# Fitting a nanobody to an oomycete pectate lyase

This site on probable pectate lyase F, from Oomycota, mixes acidic and basic side chains with a few nonpolar surfaces, much of it on loops. A binder has to cover that surface while offering new partners to the polar groups it takes out of water.

Target sequence: MVKSFSVAALVATAALALSSQVDAAAMPTGAWPASKGLVQLVAPQVVKAGTTFDGGMKTYELKNVKCQGQKESSKNTMVFLVEPGATLKNVIIGKNQMEGVHCEKHGCTIENVWWTDVCEDALSIKGGSASSVSKVIGGGARYADDKVVQHNGPGTVSIDGFYAEDFGKLYRSCGTCGNVKRKVTVSNVYAVNPKVSLVTVNKNFGDEAKLTNVKVKSSKSKVKVCAWSQGVAKGQGEPKELGDGPSGTLCQYSTSSVKVTK

Starting nanobody (VHH): EVQLLESGGGLVQPGGSLRLSCAASGFEFSDYKMYWVRQAPGKGPEWVSTIKIRAEYTYYADSVKGRFTISRDNSKNTLYLQMNSLRAEDTAVYYCAKTDVFSDSNVFNYRGQGTLVTVSS

Modelled complex:
């Protein structure tokens, strides 16, 4: 107790003044975690409501599923199915899968999860209510040609401390999932080579996006930070692109909160 | 104003080959995965092939695997489909396609007018 107290106490006195009540995740450096092993599942791993699955930084994927491009996925091509109030943490998602992680009824915590090679979407947030909140804390994703986070139901998604590399969109508010309000907050994110946008939201659904302390590295001179569309009802055609840029509550950011470099 | 212009179709004998091209404009071609889709007379659309942004990652329907090769030239904004060992059941209008960046479905939203491939003796 006394032996490391002086050093831990000096560090702890600075930390104790702040006591874990302020949980902003650190800005990622772009470093990718080392895998601690490989687990090939025969079916999706369910993380039951109210429980925590700590994967020990092992790589998880499906034994009998490959990424198939655009072949319509059958059921159960996600690696993890996370129930409301559950936490998935310390996991690397391998390439042998199609639908990554599903948060089936919103209310999920996804902590320190890394998608090695995204096939369809990395994370899908489904269901829930206007008061539901799902959190992405730390982690990262690469090669999400379409989307990292797909948000289908109403409510709020918080993305904090995340690394994204070579991707289409970091967050998409579903444009065909129904006229419900969706909110996203993006904070402490390092994004490399976005192809479409950081976030895309639906103006006519009353969506709100807020981005703070975001670093973007891109070879392109123009990067869409927050884009918006006209969403449509399910089965009623396709969303229409309307614009991008700072815009009231729809797209809340500035050049001081989102910094784009080459 | 996405534009996709397919070409290279025609009449060919069974066992023959064709190379289809798709000229793309109105979007940053190199930022998107691309697709070939075909529609035989009286049938619905059928996915044929996908190429990811990282062009070495290619995927094929079982019916064409081993005979067709998708490729892209980002410097020319052009998608290709090399079709070898053609069979009568490959007769269709072939479309290149991309998904809408604002869509969240697997449905191909943008496609060209198509190019007809007819395989018959």
């Amino acid at each position: 107790m006394v032996k490391s107290f002086s050093v831990a106490a000096l560090v702890a006195t600075a930390a104790l003044a702040l006591s874990s009540q302020v949980d902003a995740a650190a800005m990622p450096t772009g470093a990718w975690p080392a895998s601690k092993g490989l687990v090939q599942l025969v079916a999706p791993q369910v993380v039951k409501a109210g429980t925590t699955f700590d994967g020990g930084m092992k790589t998880y994927e499906l034994k009998n599923v490959k990424c198939q491009g655009q072949k319509e996925s059958s059921k159960n091509t996600m690696v993890f199915l996370v129930e409301p109030g559950a936490t998935l943490k310390n996991v690397i998602i391998g390439k042998n899968q199609m639908e990554g992680v599903h948060c089936e009824k919103h209310g999920c915590t996804i902590e320190n999860v890394w998608w090695t090679d995204v096939c369809e979407d990395a994370l899908s947030i489904k269901g829930g209510s206007a008061s539901s909140v799902s959190k992405v804390i730390g982690g990262g994703a690469r090669y999400a040609d379409d989307k990292v986070v797909q948000h289908n139901g109403p409510g709020t998604v918080s993305i904090d401390g995340f690394y994204a590399e070579d991707f289409g969109k970091l967050y998409r508010s579903c444009g065909t999932c129904g006229n419900v309000k969706r909110k996203v907050t993006v904070s402490n994110v390092y994004a490399v080579n976005p192809k479409v946008s950081l976030v895309t939201v639906n103006k006519n659904f009353g969506d709100e996006a807020k981005l703070t302390n975001v670093k973007v590295k891109s070879s392109k001179s123009k990067v869409k930070v927050c884009a918006w569309s006209q969403g449509v009802a399910k089965g009623q055609g396709e969303p229409k692109e309307l614009g991008d840029g700072p815009s009231g509550t729809l797209c809340q950011y500035s050049t001081s909160s989102v910094k784009v470099t080459k | 104003e996405v534009q996709l212009l397919e070409s290279g179709g025609g009449l060919v004998q069974p066992g023959g080959s064709l190379r289809l091209s798709c000229a793309a404009s109105g979007f940053e071609f190199s930022d998107y995965k691309m697709y070939w889709v075909r529609q035989a007379p009286g049938k619905g659309p059928e996915w044929v092939s996908t190429i990811k942004i990282r062009a070495e990652y290619t995927y094929y329907a079982d019916s064409v695997k081993g005979r067709f090769t998708i490729s892209r030239d980002n410097s020319k904004n052009t998608l290709y489909l090399q079709m070898n060992s053609l069979r009568a059941e490959d007769t269709a209008v072939y479309y290149c396609a991309k998904t809408d960046v604002f869509s969240d479905s697997n449905v191909f939203n943008y496609r060209g007018q198509g190019t007809l491939v007819t395989v018959s003796s």

Numbering is sequential along each chain, with no antibody scheme applied. Every structure here, and every gain, loss or tie, is a computational estimate rather than a measurement.

## K52W and F102Y

By the model's reckoning, the K52W/F102Y variant is a far weaker binder than the starting design. Originally, K52 in CDR2 forms a salt bridge with target D117 and a hydrogen bond to the target's V118 backbone, while F102 in CDR3 lies against target R172, T200 and E241, among others.

The variant cannot be placed reliably, so its contacts are unknown. Losing the positive charge beside D117 is a plausible cost, but the two changes cannot be separated.

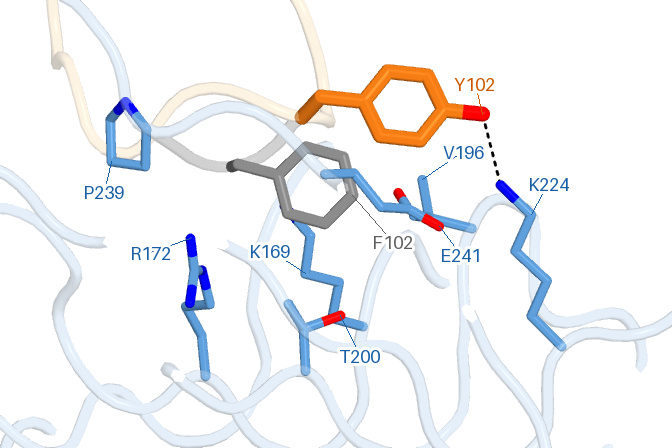
F102Y near target R172, T200 and E241, with the old side chain gray, the new one orange and target residues blue. Each close-up shows one of several predicted models, with close polar atoms joined by dashes; the text counts only contacts that most of the models share.

## Y35T and N106Q

The Y35T/N106Q variant is expected to bind about as well as the starting design, which stays in place. Shrinking Y35 in CDR1 gives up most of its contact with target Q70. In CDR3, position 106 goes from grazing Q70 to grazing target E238. Neither side chain appears to contribute much.

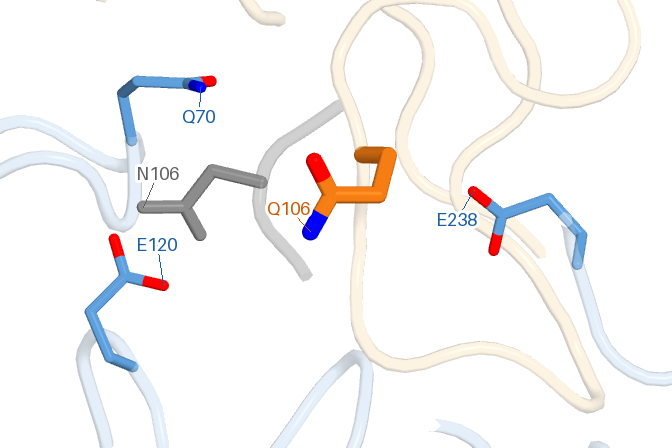
N106Q with target Q70, E120 and E238.

## D100W and D104I

Versus the starting design, the D100W/D104I variant is predicted to be much the weaker binder. In CDR3, D100 only brushes target E238 and P239, whereas D104 hydrogen-bonds to target Q150 and T176. No dependable complex emerges for the variant. Isoleucine cannot make those side-chain bonds, though the bulky tryptophan could also be responsible.

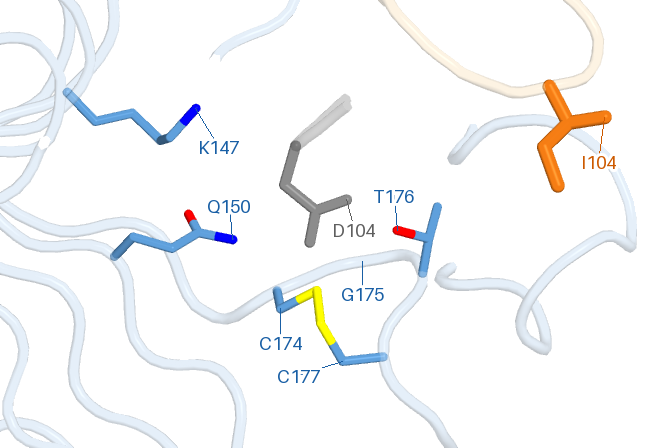
D104I laid onto the earlier design's pose, near target K147, Q150 and T176.

## D31L and D104N

For D31L with D104N, the computed binding verdict is strongly unfavorable against the starting design. D31 in CDR1 forms salt bridges with target K195 and K220, which leucine cannot do. Asparagine at 104 keeps the shape of aspartate but drops its charge. The model finds no convincing placement, and either lost charge might be the reason.

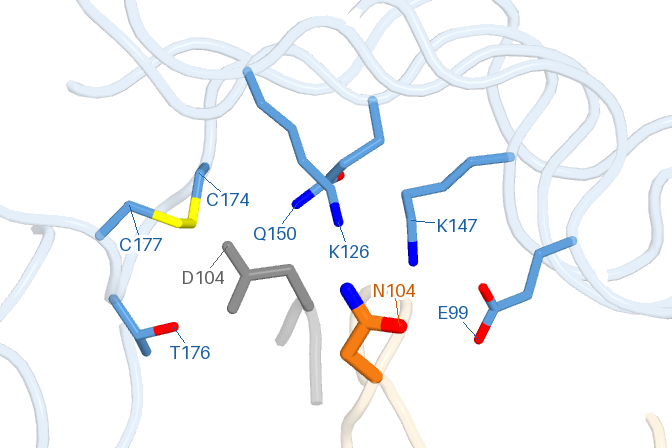
D104N laid onto the earlier design's pose, near target K126, K147, Q150 and T176.

## I53V and V101P

The model rates the I53V/V101P variant a stronger binder than the starting design, and both changes carry forward. Position 53 in CDR2 still touches target D145 and bonds to it through the backbone. Position 101 in CDR3 keeps its backbone hydrogen bond to target K169 and its contact with target V196.

These unchanged contacts do not explain the gain. Proline may stiffen the loop in a useful shape, but it is never tested alone.

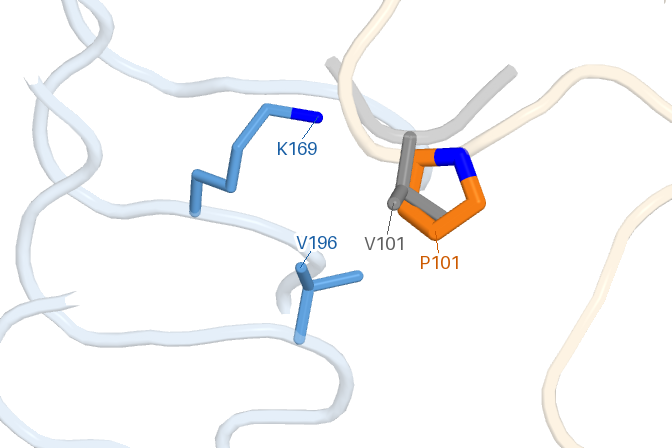
V101P beside target K169 and V196.

## K52R

The K52R variant should, by prediction, bind more tightly than the best design so far, and it takes over that place. Arginine keeps the salt bridge to target D117 and the bond to the V118 backbone. It adds a salt bridge to target D145 and a hydrogen bond to the target's Y143 backbone. Its broad guanidinium group probably spans acceptors that lysine's compact amine cannot reach at once.

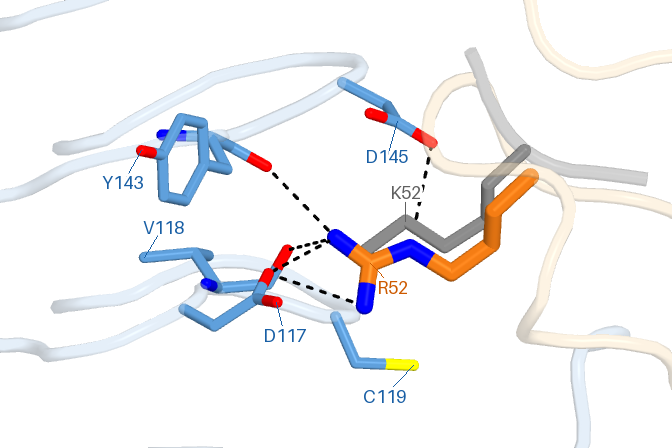
K52R among target D117, V118, Y143 and D145.

## T50I and F102Y

Versus the best design so far, the T50I/F102Y variant is modelled as the weaker binder. Isoleucine at 50 in CDR2 still touches target G69 but loses threonine's hydrogen bond to that backbone. Y102 gains a hydrogen bond to target E241 while losing contact with target A227. The new bond apparently does not repay the losses.

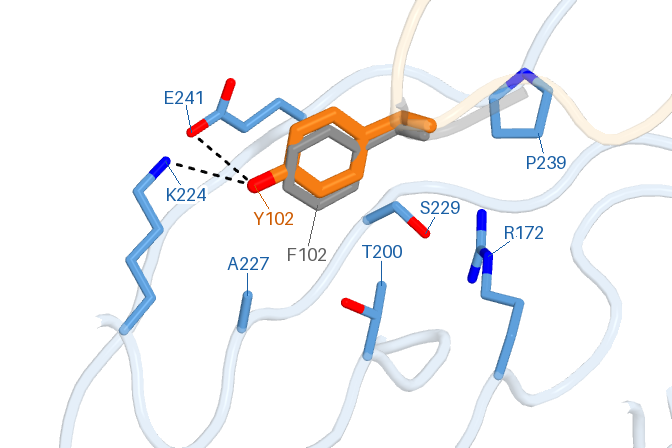
F102Y with target T200, A227 and E241.

## V53Y and D104I

Looking at V53Y with D104I, the predicted verdict is heavily unfavorable. In the best design so far, V53 sits against target D145, and D104 rests on target C174 while bonding to the G175 backbone. The variant's binding position is unresolved. Tyrosine may crowd CDR2, and isoleucine again removes a polar group from CDR3.

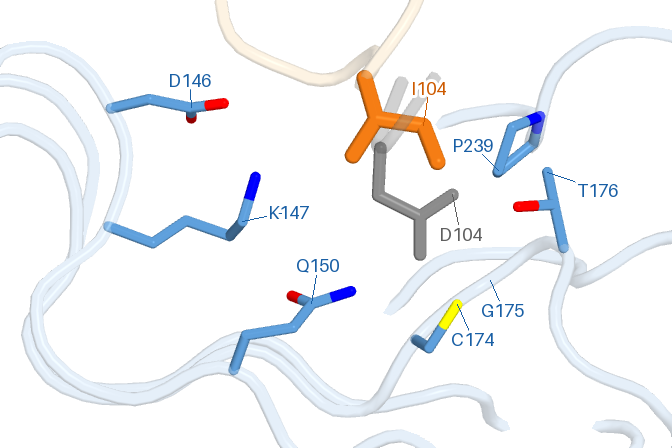
D104I near target C174, G175 and T176.

## T99Q and F102W

By the model's reckoning, the T99Q/F102W variant binds more strongly than the best design so far, so both changes are kept. T99 in CDR3 has no lasting target contact, but the longer glutamine reaches the backbone of target D145. W102 retains the backbone bond to target R172 and the contacts with T200, A227 and E241, and extends to target V196. Binder K33 also settles against D145. Greater reach at either changed position could explain the gain.

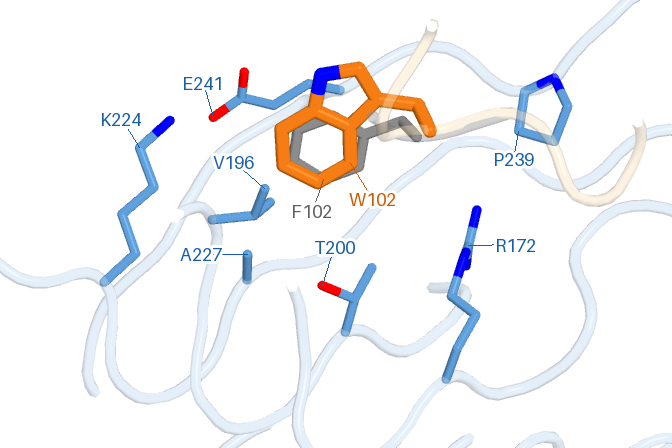
F102W against target V196, T200, A227 and E241.

## R52Y and V107I

The R52Y/V107I variant is expected to bind far less tightly than the best design so far. Tyrosine contacts target C67, G69 and the C119 backbone, abandoning the salt bridges to D117 and D145. Binder T50 loses its hold on G69, and position 107 in CDR3 moves from target E238 to Q70. The lost charge pairing seems the likeliest cause.

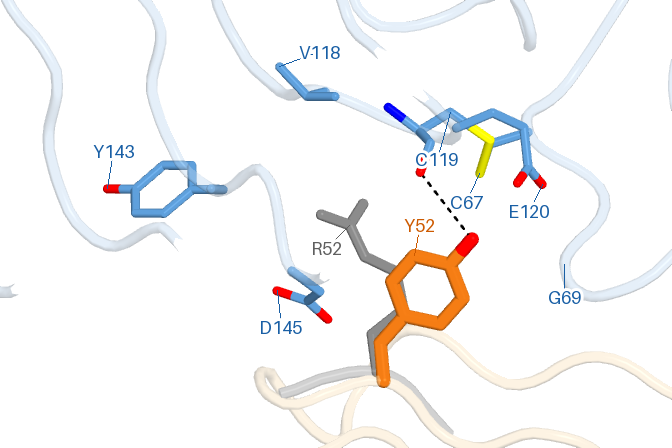
R52Y with target C67, G69, C119 and D145.

## Y57F

Versus the best design so far, the Y57F variant is predicted to be about an equally good binder, and it is not carried forward. Y57 in CDR2 only skims target K95 and D117, and phenylalanine still skims D117. The hydroxyl appears dispensable.

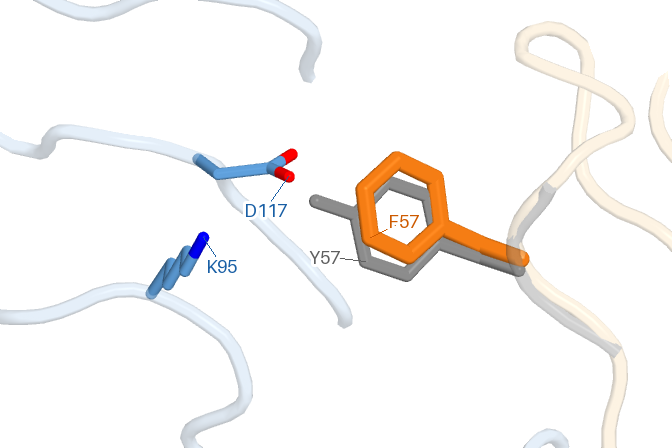
Y57F beside target K95 and D117.

## Y32W and Y59T

For Y32W with Y59T, the computed verdict is far worse binding than the best design so far. In CDR1, tryptophan firms up a marginal contact with target V196. In CDR2, Y59 lies across target C67, Q68 and G69; threonine loses C67 but bonds to the G69 backbone. The lost aromatic cover may matter, or W32 may fit poorly, though the contacts hardly explain so large a drop.

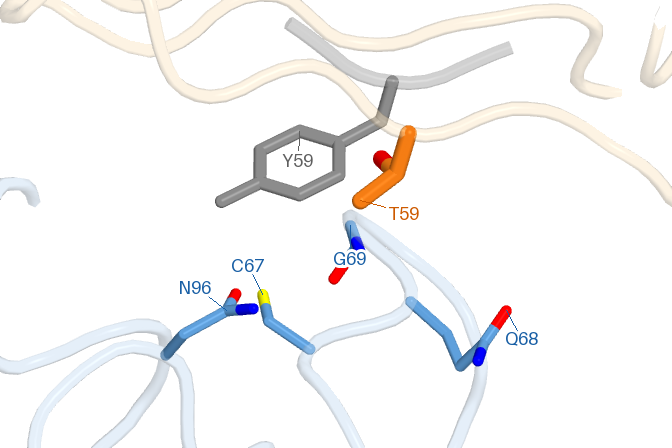
Y59T along target C67, Q68 and G69.

## R52H and V53L

The model makes the R52H/V53L variant a much weaker binder than the best design so far. Histidine, shorter and mostly neutral, hydrogen-bonds to target D117 and touches Y143 but forms no salt bridges. L53 leaves target D145 for Y143 and D166. The nanobody shifts, separating its W47 from target Q70 and its T50 from target G69. New CDR1 contacts, including a salt bridge from K33 to target D117, apparently cannot compensate.

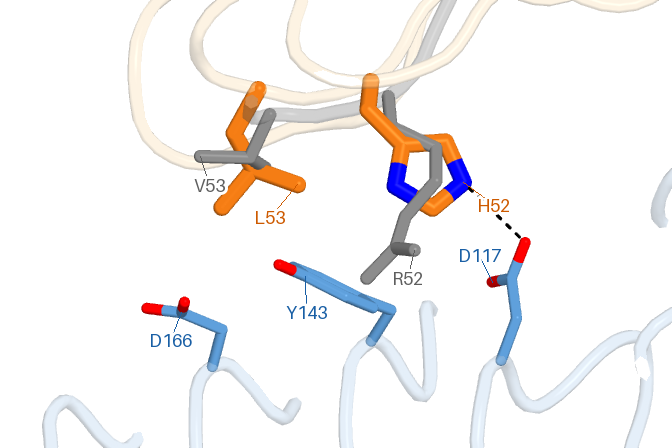
R52H and V53L near target D117, Y143 and D166, with the old binder laid onto the new pose.

## Y57F and S103I

The Y57F/S103I variant should bind far less tightly than the best design so far, according to the model. In CDR3, S103 hydrogen-bonds to target E238, whereas isoleucine sets a nonpolar group against that acid. Its neighbors suffer too: W102 loses target V196, and D104 loses target C174 and G175. Since Y57F alone is about neutral, S103I is the likely cause.

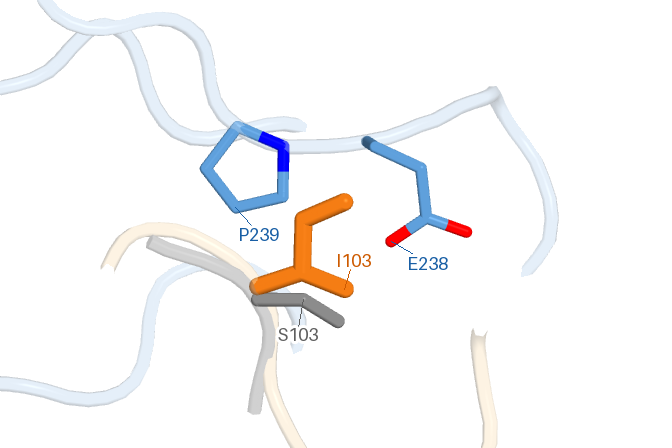
S103I beside target E238 and P239.

## The overall best design

The best design carries K52R, I53V, T99Q, V101P and F102W. It is predicted to bind far better than the start, with a confidently modelled interface.

Final sequence: EVQLLESGGGLVQPGGSLRLSCAASGFEFSDYKMYWVRQAPGKGPEWVSTIRVRAEYTYYADSVKGRFTISRDNSKNTLYLQMNSLRAEDTAVYYCAKQDPWSDSNVFNYRGQGTLVTVSS

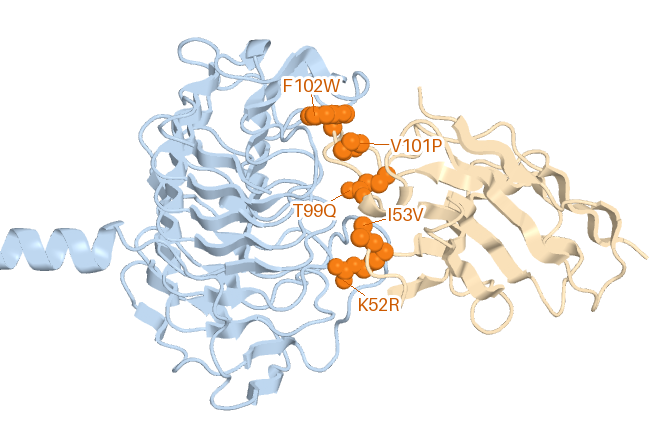
The whole final complex, with the target pale blue, the binder pale orange and side chains that differ from the start as orange spheres.

## What this target wants

The predictions favor positive charge in CDR2 facing target D117 and D145. Arginine at binder position 52 has the clearest support, since it improves the design on its own, and binder R54 also pairs with D117. Nearby, the favored binder has a compact V53, with T50 and aromatic Y59 against the target loop around G69.

In CDR3, the predictions favor glutamine at 99, proline at 101 and tryptophan at 102, the last spanning target V196, T200 and A227, although each gain comes from paired changes. They also favor a small hydrogen-bonding residue at 103 and keeping the aspartates at 104 and, in CDR1, 31.

The changes to avoid are aromatic replacements for R52, hydrophobic bulk at 103 and loss of the acid at 104, bearing in mind that all of these are tested with a second change. Binder positions 35, 57 and 106 appear tolerant of the changes tried, with no predicted gain.